Mutations in a minibinder against an MRH domain-containing protein

The target is an MRH domain-containing protein from Rhabditomorpha, possibly a single domain of it.

Target sequence: MISDADEIRKEFTEINNQISNIDRQIRESEQFMEHDYGEDMAWAALKGQCYELDEMQYTYKICPFDKTVQKEKNGYGETSLGNWKEWSGGSGADKYKKQKYEDGQQCWNGPKRSTEVVIECGEETKLLEATEPAKCEYRFRMQTPAACNDPEKEPAHTEL

Starting binder sequence: SREERKARITKLIEMRSYWYDKLKARDDNPPAGDSKEQKLMRKAALEVLAALIALMTKNYNQL

Computed backbone of the complex, before any changes:
């Protein structure tokens, strides 16, 4: 005979775990809906994905709408290069050409790390280039089908 | 509270269903001039939205 106290503790724990899981999933779903994914939701498929570029000393990673990071190849830690801030391409059609990631890890004797992401049309989503043009200010270049909203870029070749 | 959770889930389902219906209509009748890449990304977005709707419906029914 299982004690009544043990069964009550088990039921209480199960209920609390279910509530916590539901609360987490509600919160995650609300966070997903906070972002501007473009007029036709083209950018929605990139949320929750990460793209890496292997360099000699570092691996660079972008998780769109989330973060940018730098990983040392001989270490396990990640250095934050910024957290999602905003679309930074300007207004109108240019809005989705750049993203800004800010408030990354504090740089020694410098600013908090930040990343500007320049985005171009491509047939697959890839991180193409990562540079540091100023101290702890990073520039990523990436391509993605989501950026191909301009028919003028692919008028003749896509008809086949 | 349970009622607060149900209200948040209902709002999420309504927002996602609005976007899903818009994208589904465009997928069924694509605008002239859609690129191959736009069609691929729209189908991927539909899959994401459908999964999110299903997840929130499941959570609603468990409350």
């Amino acid at each position: 005979m299982i004690s009544d106290a043990d069964e009550i503790r088990k039921e209480f724990t199960e209920i609390n775990n279910q509530i916590s899981n539901i609360d987490r999933q509600i919160r995650e779903s609300e966070q997903f809906m906070e972002h501007d994914y473009g007029e036709d939701m083209a950018w929605a498929a990139l949320k929750g994905q990460c793209y890496e570029l292997d360099e000699m000393q570092y691996t660079y990673k972008i998780c769109p709408f989330d973060k940018t990071v730098q990983k040392e190849k001989n270490g396990y830690g990640e250095t934050s290069l910024g957290n999602w801030k905003e679309w930074s391409g300007g207004s109108g059609a240019d809005k989705y050409k750049k993203q800004k990631y800010e408030d990354g890890q504090q740089c020694w004797n410098g600013p908090k790390r930040s990343t500007e992401v320049v985005i171009e049309c491509g047939e697959e989503t890839k991180l193409l280039e990562a540079t540091e043009p100023a101290k702890c200010e990073y520039r990523f270049r990436m391509q993605t089908p989501a950026a191909c909203n301009d028919p003028e870029k692919e008028p003749a070749h896509t008809e086949l | 509270s349970r009622e607060e959770r149900k209200a948040r889930i209902t709002k999420l389902i309504e927002m996602r269903s609005y976007w899903y219906d818009k994208l589904k209509a465009r997928d069924d009748n694509p605008p002239a001039g859609d690129s191959k890449e736009q069609k691929l990304m729209r189908k991927a977005a539909l899959e994401v939205l459908a999964a999110l709707i299903a997840l929130m419906t499941k959570n609603y029914n468990q409350l």

All structures and binding effects described here are computed, not measured.

1. What does Met41Arg + Leu46Ile do to the starting binder, the first reference? In the binder's second helix, Met41 rests on target Ala42, Pro145 and Ala146, while Leu46 has no lasting target contact. The pair is computed to be favorable, and this mutant becomes the reference. Arg41 keeps the packing, forms a salt bridge with target Asp40 and hydrogen-bonds to the backbone of Ala146 and Cys148. Ile46 still has no steady partner, so arginine is the likelier cause, though neither mutation is tested alone.

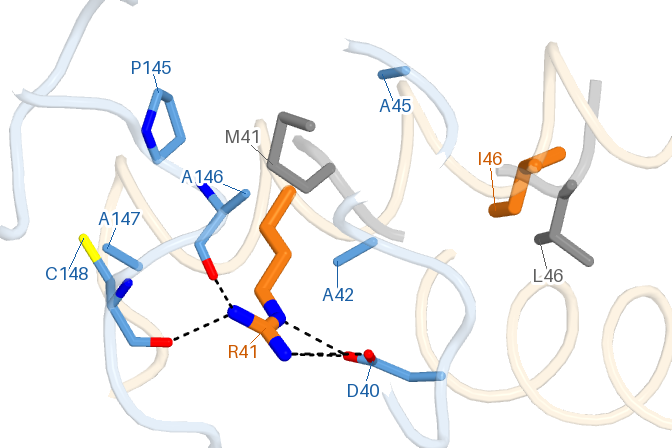
Met41Arg + Leu46Ile with target Asp40, Ala42 and Pro145 to Cys148, showing old side chains in gray, new ones in orange and target residues in blue. Dashes in these pictures mark polar contacts in a single prediction; a bond that most other predictions lack is treated as absent in the text.

2. How does Ile9Asn + Trp19Arg fare? In the first helix, Ile9 touches target Ile26, and Trp19 covers target Glu39, Asp40 and Met41. The mutant is expected to be a much weaker binder. It cannot be placed reliably on the target, so its contacts are unknown. Trading two hydrophobic side chains for polar ones probably removes important packing.

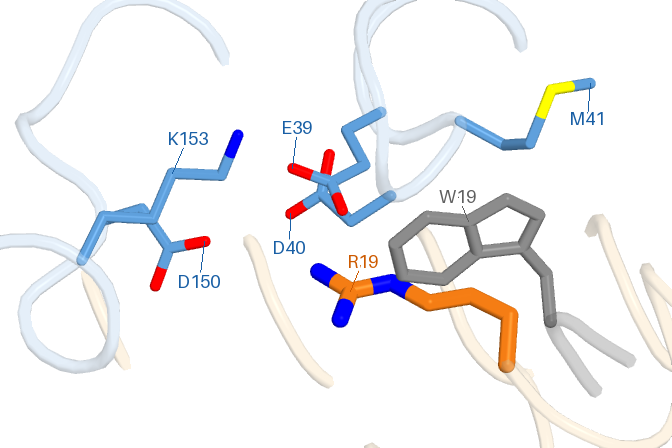
Trp19Arg near target Glu39, Asp40 and Met41.

3. What comes of Arg26Lys + Gln62Met? Binder Arg26, in the first helix, pairs with target Glu152, and Gln62, late in the second, grazes target Gln18 and Ile22. The change is computed to be highly favorable and is carried into the reference. Lys26 forms a salt bridge with target Asp40, as binder Lys22 now does too, and Met62 settles on target Ile22. Better charge pairing, added hydrophobic contact or both could explain the gain.

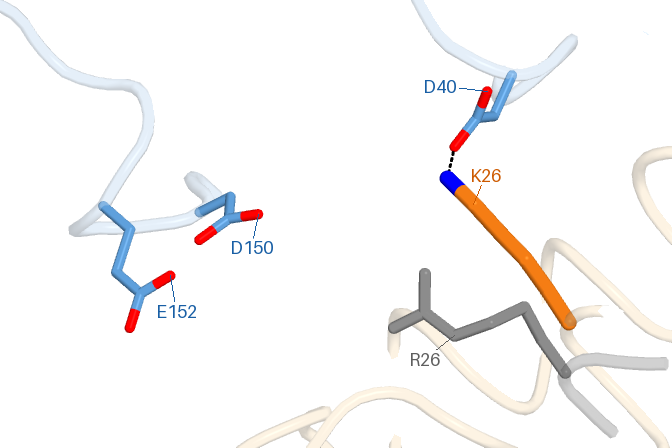
Arg26Lys with target Asp40, Asp150 and Glu152.

4. Does Arg5Tyr + Trp19Met help or hurt? Binder Arg5 lies against target Asp23 and Ile26, forming a salt bridge with the former, and Trp19 covers target Asp40 and Met41. A weaker binder is expected. Tyr5 keeps the packing but replaces the salt bridge with a hydrogen bond, and the smaller Met19 reaches only Asp40. Either loss may contribute.

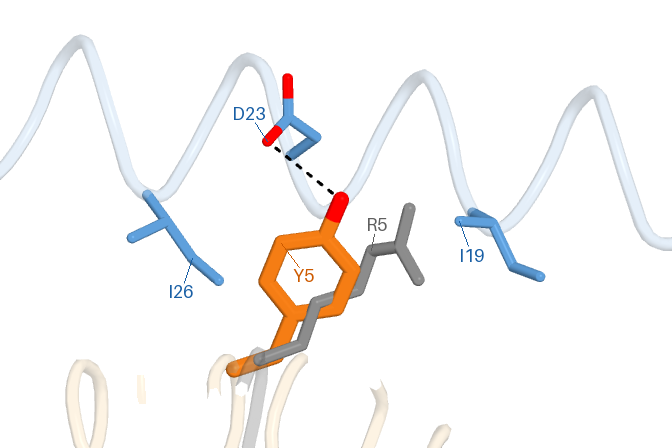
Arg5Tyr beside target Ile19, Asp23 and Ile26.

5. What happens with Glu37Lys + Asn59Tyr? In the second helix, Glu37 touches target Pro145, Cys148 and the like-charged Glu123, while Asn59 touches target Ile22 and hydrogen-bonds to Gln25. The pair is computed to be strongly unfavorable. No dependable bound structure emerges to explain why. Lysine would seem to suit Glu123, so tyrosine's bulk may be at fault, but the effects cannot be separated.

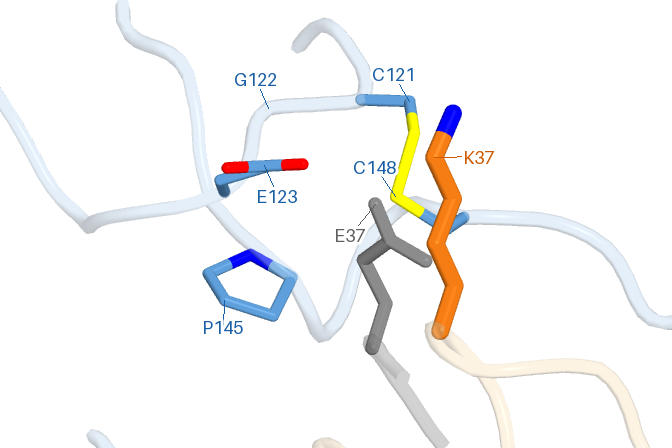
Glu37Lys near target Glu123, Pro145 and Cys148.

6. How does Glu37Tyr + Met56Leu compare with the reference? Binder Glu37 sits by target Glu123, Pro145 and Cys148, and Met56 spans target Gln25 and Ser29. This mutant is expected to be a weaker binder. Tyr37 meets target Cys121, Glu123 and Cys148 but leaves Pro145, while Leu56 only brushes Ser29. Lost packing may outweigh any relief from charge repulsion.

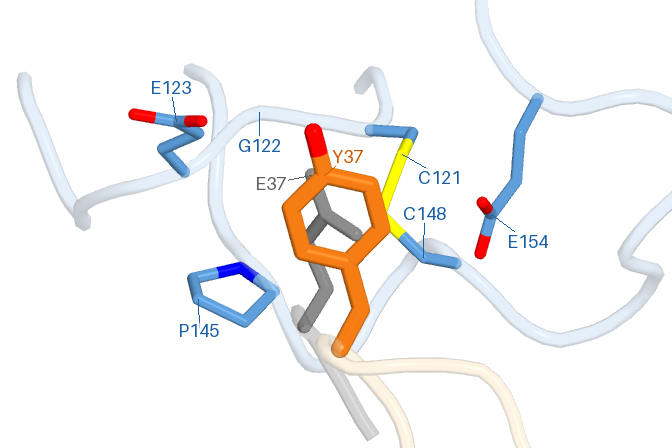
Glu37Tyr with target Cys121, Glu123, Pro145 and Cys148.

7. What is the effect of Arg41Gly + Asn59Asp? Binder Arg41 rests on target Ala42 and Pro145 and hydrogen-bonds to the backbone of Pro145, Ala146 and Cys148; Asn59 contacts target Ile22 and Gln25. The result is computed to be very unfavorable, and no trustworthy pose is found. Glycine removes a long side chain and tends to destabilize helices, while aspartate brings negative charge to an acidic target. Both could matter.

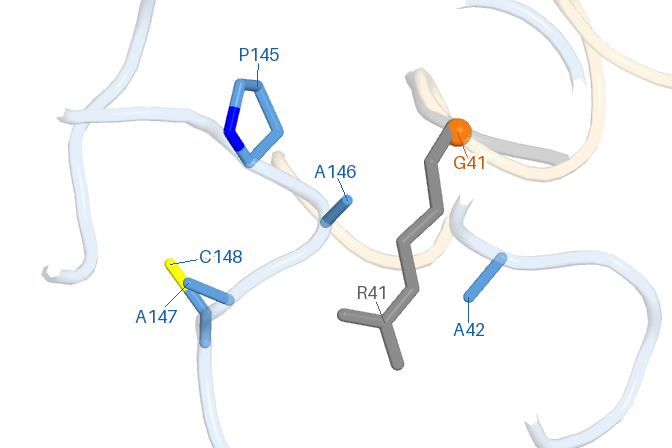
Arg41Gly laid onto the reference's pose, near target Ala42 and Pro145 to Cys148.

8. Where does Lys36Asn + Asn59Phe lead? Binder Lys36 forms a salt bridge with target Glu123, and Asn59 touches target Ile22 and hydrogen-bonds to Gln25. A far weaker binder is expected. Asn36 has no steady contact, and Phe59 lies on Ile22 and Gln25 without the hydrogen bond. Binder Lys22 also loses its bridge to target Asp40. The combined polar losses, or a poorly fitting ring, may be responsible.

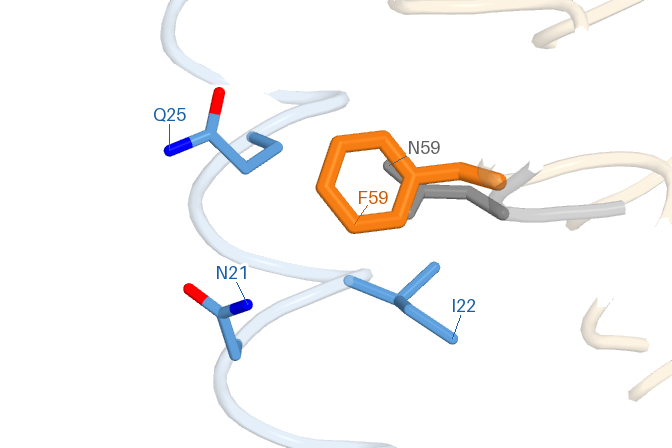
Asn59Phe beside target Asn21, Ile22 and Gln25.

9. What about Lys22Arg + Met56Leu? Binder Lys22 pairs with target Asp40, and Met56 lies across target Gln25 and Ser29. These mutations are computed to be unfavorable together. Arg22 scarcely reaches Asp40, Leu56 only skims Ser29, and binder Met62 leaves target Ile22. Both mutants carrying Leu56 lose packing there, which suggests that methionine's reach is useful.

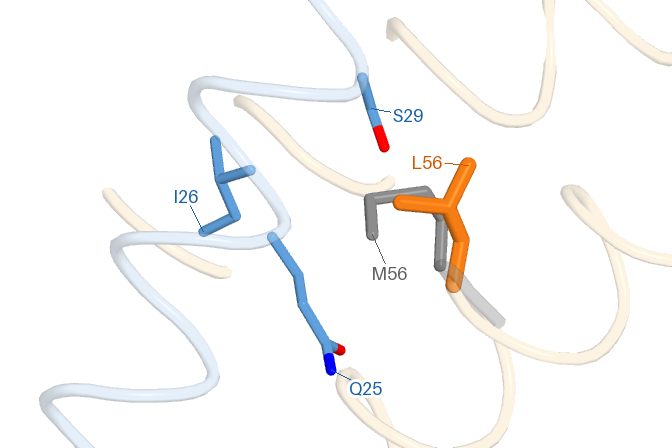
Met56Leu with target Gln25, Ile26 and Ser29.

10. What does Arg16Phe do alone? Midway along the first helix, Arg16 touches target Ser29 and Met33 and hydrogen-bonds to the serine's side chain and backbone. The mutant is expected to be a much stronger binder and becomes the reference. Phe16 lies against Ser29, Met33 and now target Phe32, while binder Leu12 gains contact with target Ile26. This largely hydrophobic patch apparently rewards an aromatic ring more than hydrogen bonds.

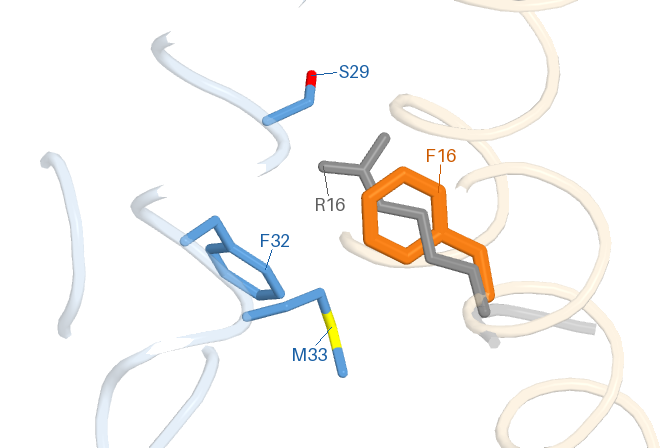
Arg16Phe near target Ser29, Phe32 and Met33.

11. How does Arg8Leu + Lys36His turn out? Binder Arg8 touches target Ile26 and forms a salt bridge with Glu30, and Lys36 forms another with target Glu123. The combination is computed to be unfavorable. Leu8 retains only Ile26, while His36 touches and hydrogen-bonds to Glu123. Giving up positive charges opposite these glutamates is the likely cost.

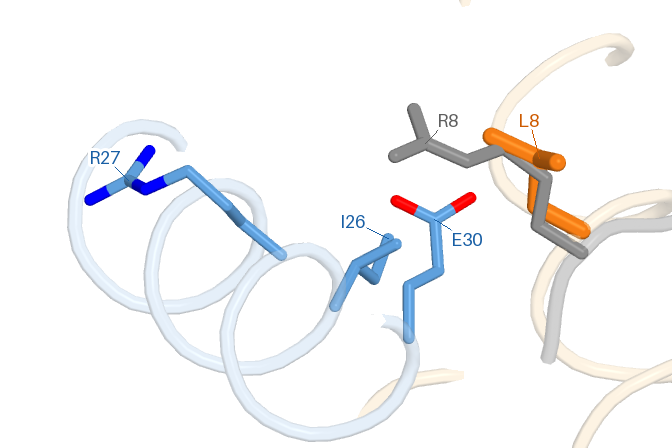
Arg8Leu beside target Ile26, Arg27 and Glu30.

12. What follows from Ile9Val? Binder Ile9 leans on target Ile26. Predicted binding is about the same, and the reference keeps isoleucine. Val9 still reaches Ile26, so a slightly smaller hydrophobic side chain seems sufficient.

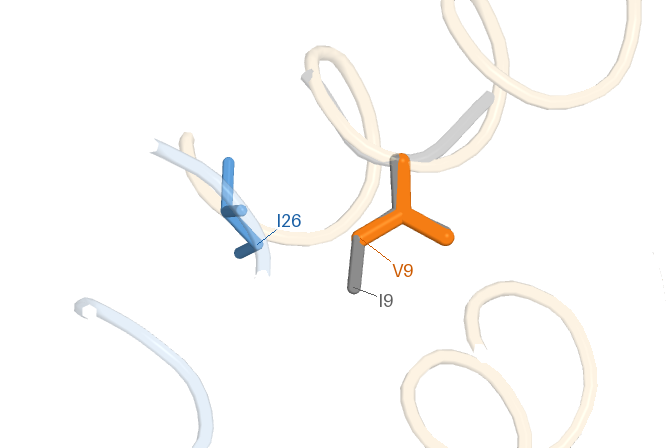
Ile9Val next to target Ile26.

13. How does the binder respond to Leu12His + Leu63Pro? Its Leu12 sits among target Ile26, Ser29 and Glu30, and its terminal Leu63 touches target Ile22. It is expected to be a much weaker binder. His12 keeps those neighbors and adds a hydrogen bond to Ser29, but Pro63 makes no lasting contact, and binder Arg5 loses its bridge to target Asp23. Burying a polar ring or losing the terminal packing could account for the drop.

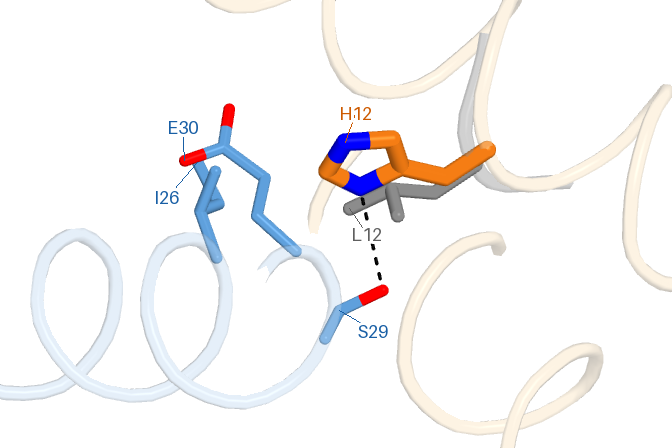
Leu12His with target Ile26, Ser29 and Glu30.

14. Does Phe16Leu + Glu37Asp gain or lose ground? Binder Phe16 covers target Ser29, Phe32 and Met33, and Glu37 touches target Glu123, Pro145 and Cys148. The pair is computed to be unfavorable. Leu16 gives up Ser29, Asp37 only grazes Cys148, and binder Lys36 parts from Glu123. Both smaller side chains cover less surface, which new contacts, including a bridge from binder Arg42 to target Asp40, apparently fail to offset.

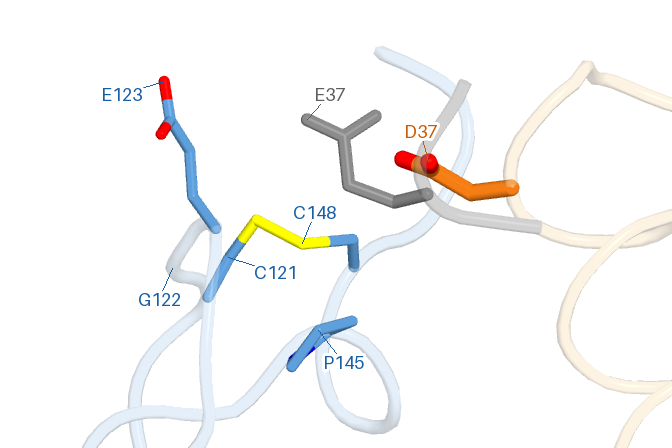
Glu37Asp near target Glu123, Pro145 and Cys148.

15. What does Leu52Met bring? In the second helix, Leu52 rests on target Phe32. The mutation is computed to be roughly neutral and is not kept. Met52 holds Phe32 and also reaches target Ser29, suggesting that either hydrophobic side chain serves.

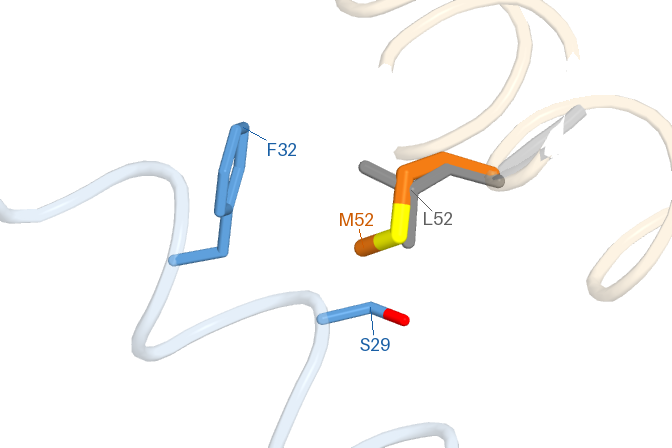
Leu52Met beside target Ser29 and Phe32.

16. How does Arg41Met + Leu55Lys perform? Binder Arg41 touches target Ala42 and Pro145 and hydrogen-bonds to the nearby backbone, while Leu55 touches target Gln25. Little change in binding is expected, so the reference stands. Binder Met41 lies on Ala42, Pro145 and Ala146 without those hydrogen bonds, and Lys55 still meets Gln25. Binder Lys36 loses target Glu123, but Arg42 gains a salt bridge with target Asp40, which may compensate.

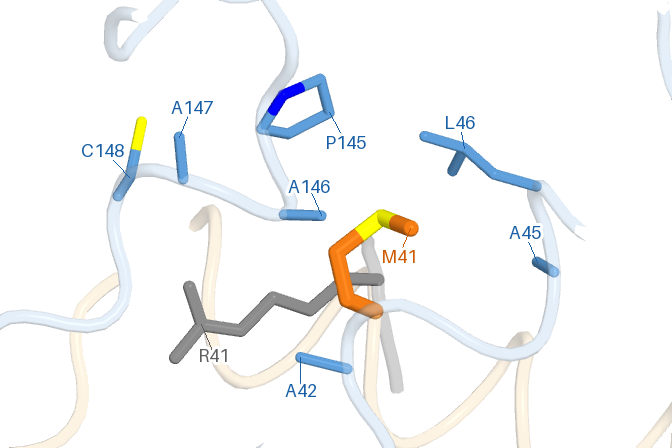
Arg41Met with target Ala42 and Pro145 to Cys148.

17. What results from Arg5Pro + Ile9Phe? Both original binder residues touch target Ile26, and Arg5 also pairs with target Asp23. The change is computed to be strongly unfavorable. Pro5 loses Asp23 and hardly reaches Ile26. Phe9 contacts target Ile22 and Ile26, but binder Leu55, Met56 and Asn59 all lose packing. Proline may disturb the first helix, or the larger ring may displace the second.

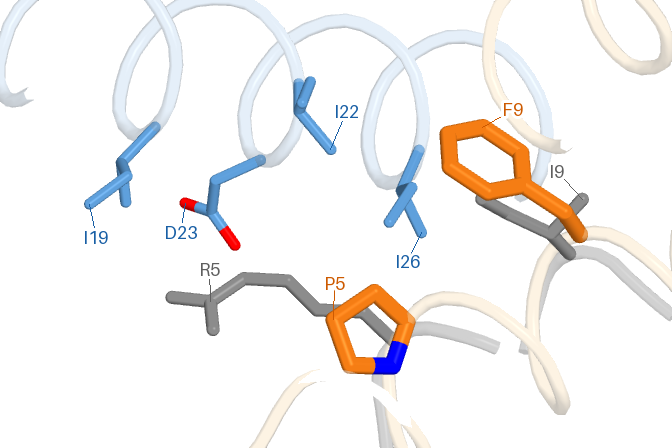
Arg5Pro + Ile9Phe near target Ile19, Ile22, Asp23 and Ile26.

18. Where does Arg41Met + Asn59Leu stand? Binder Arg41 contacts target Ala42 and the backbone around Pro145, and Asn59 touches target Ile22 and hydrogen-bonds to Gln25. Computed binding is about level with the reference, which is retained. Binder Met41 again covers Ala42, Pro145 and Ala146, Leu59 rests on Gln25, and Arg42 again pairs with target Asp40. The hydrogen bonds at both mutated positions thus appear replaceable.

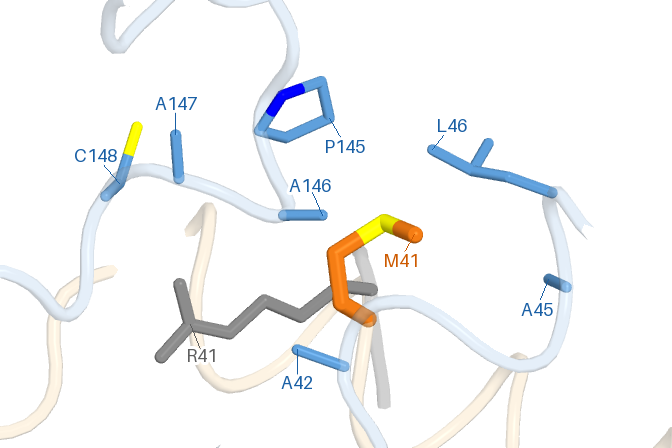
Arg41Met beside target Ala42, Ala45, Pro145 and Ala146.

The best design overall carries Arg16Phe + Arg26Lys + Met41Arg + Leu46Ile + Gln62Met. It is expected to be a much stronger binder than the start, and its interface is predicted with confidence.

Final binder sequence: SREERKARITKLIEMFSYWYDKLKAKDDNPPAGDSKEQKLRRKAAIEVLAALIALMTKNYNML

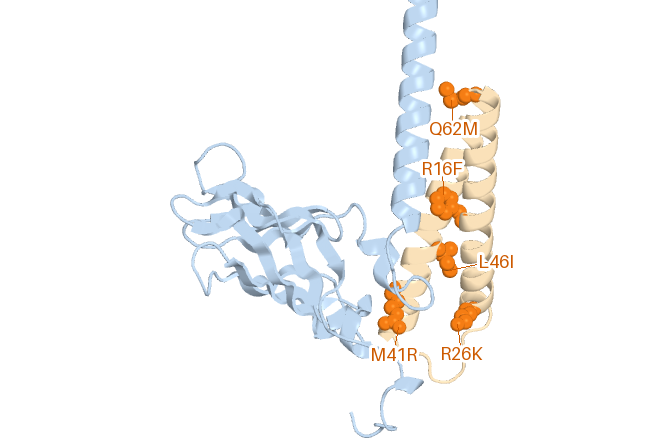
The whole final complex, with the target in pale blue, the binder in pale orange and side chains that differ from the start as orange spheres.

What does this target want from a binder? The predictions favor hydrophobic cover along the target helix bearing Ile22, Ile26, Phe32 and Met33. Binder Phe16 is the clearest case, being the only gain traced to a single mutation. Binder Ile9, Leu12, Leu52, Met56, Met62 and Leu63 extend that surface, with valine tolerated at 9 and methionine at 52, while Trp19 covers the target loop at Asp40 and Met41.

Around this core, the predictions favor positive side chains facing the target's acids: binder Arg5 at Asp23, Arg8 at Glu30, Lys22 and Lys26 at Asp40, and, less critically, Lys36 at Glu123. Binder position 41 suits a long side chain, either arginine or methionine, and position 59 accepts asparagine or leucine. No mutant replacing binder Glu37 does better, despite its like-charged neighbor.

The predictions disfavor mutants with polar residues at binder positions 9, 12 or 19, leucine at 56, aromatic rings at 59, glycine at 41, or proline at 5 or 63. These warnings all come from paired mutations, so the share of each remains uncertain.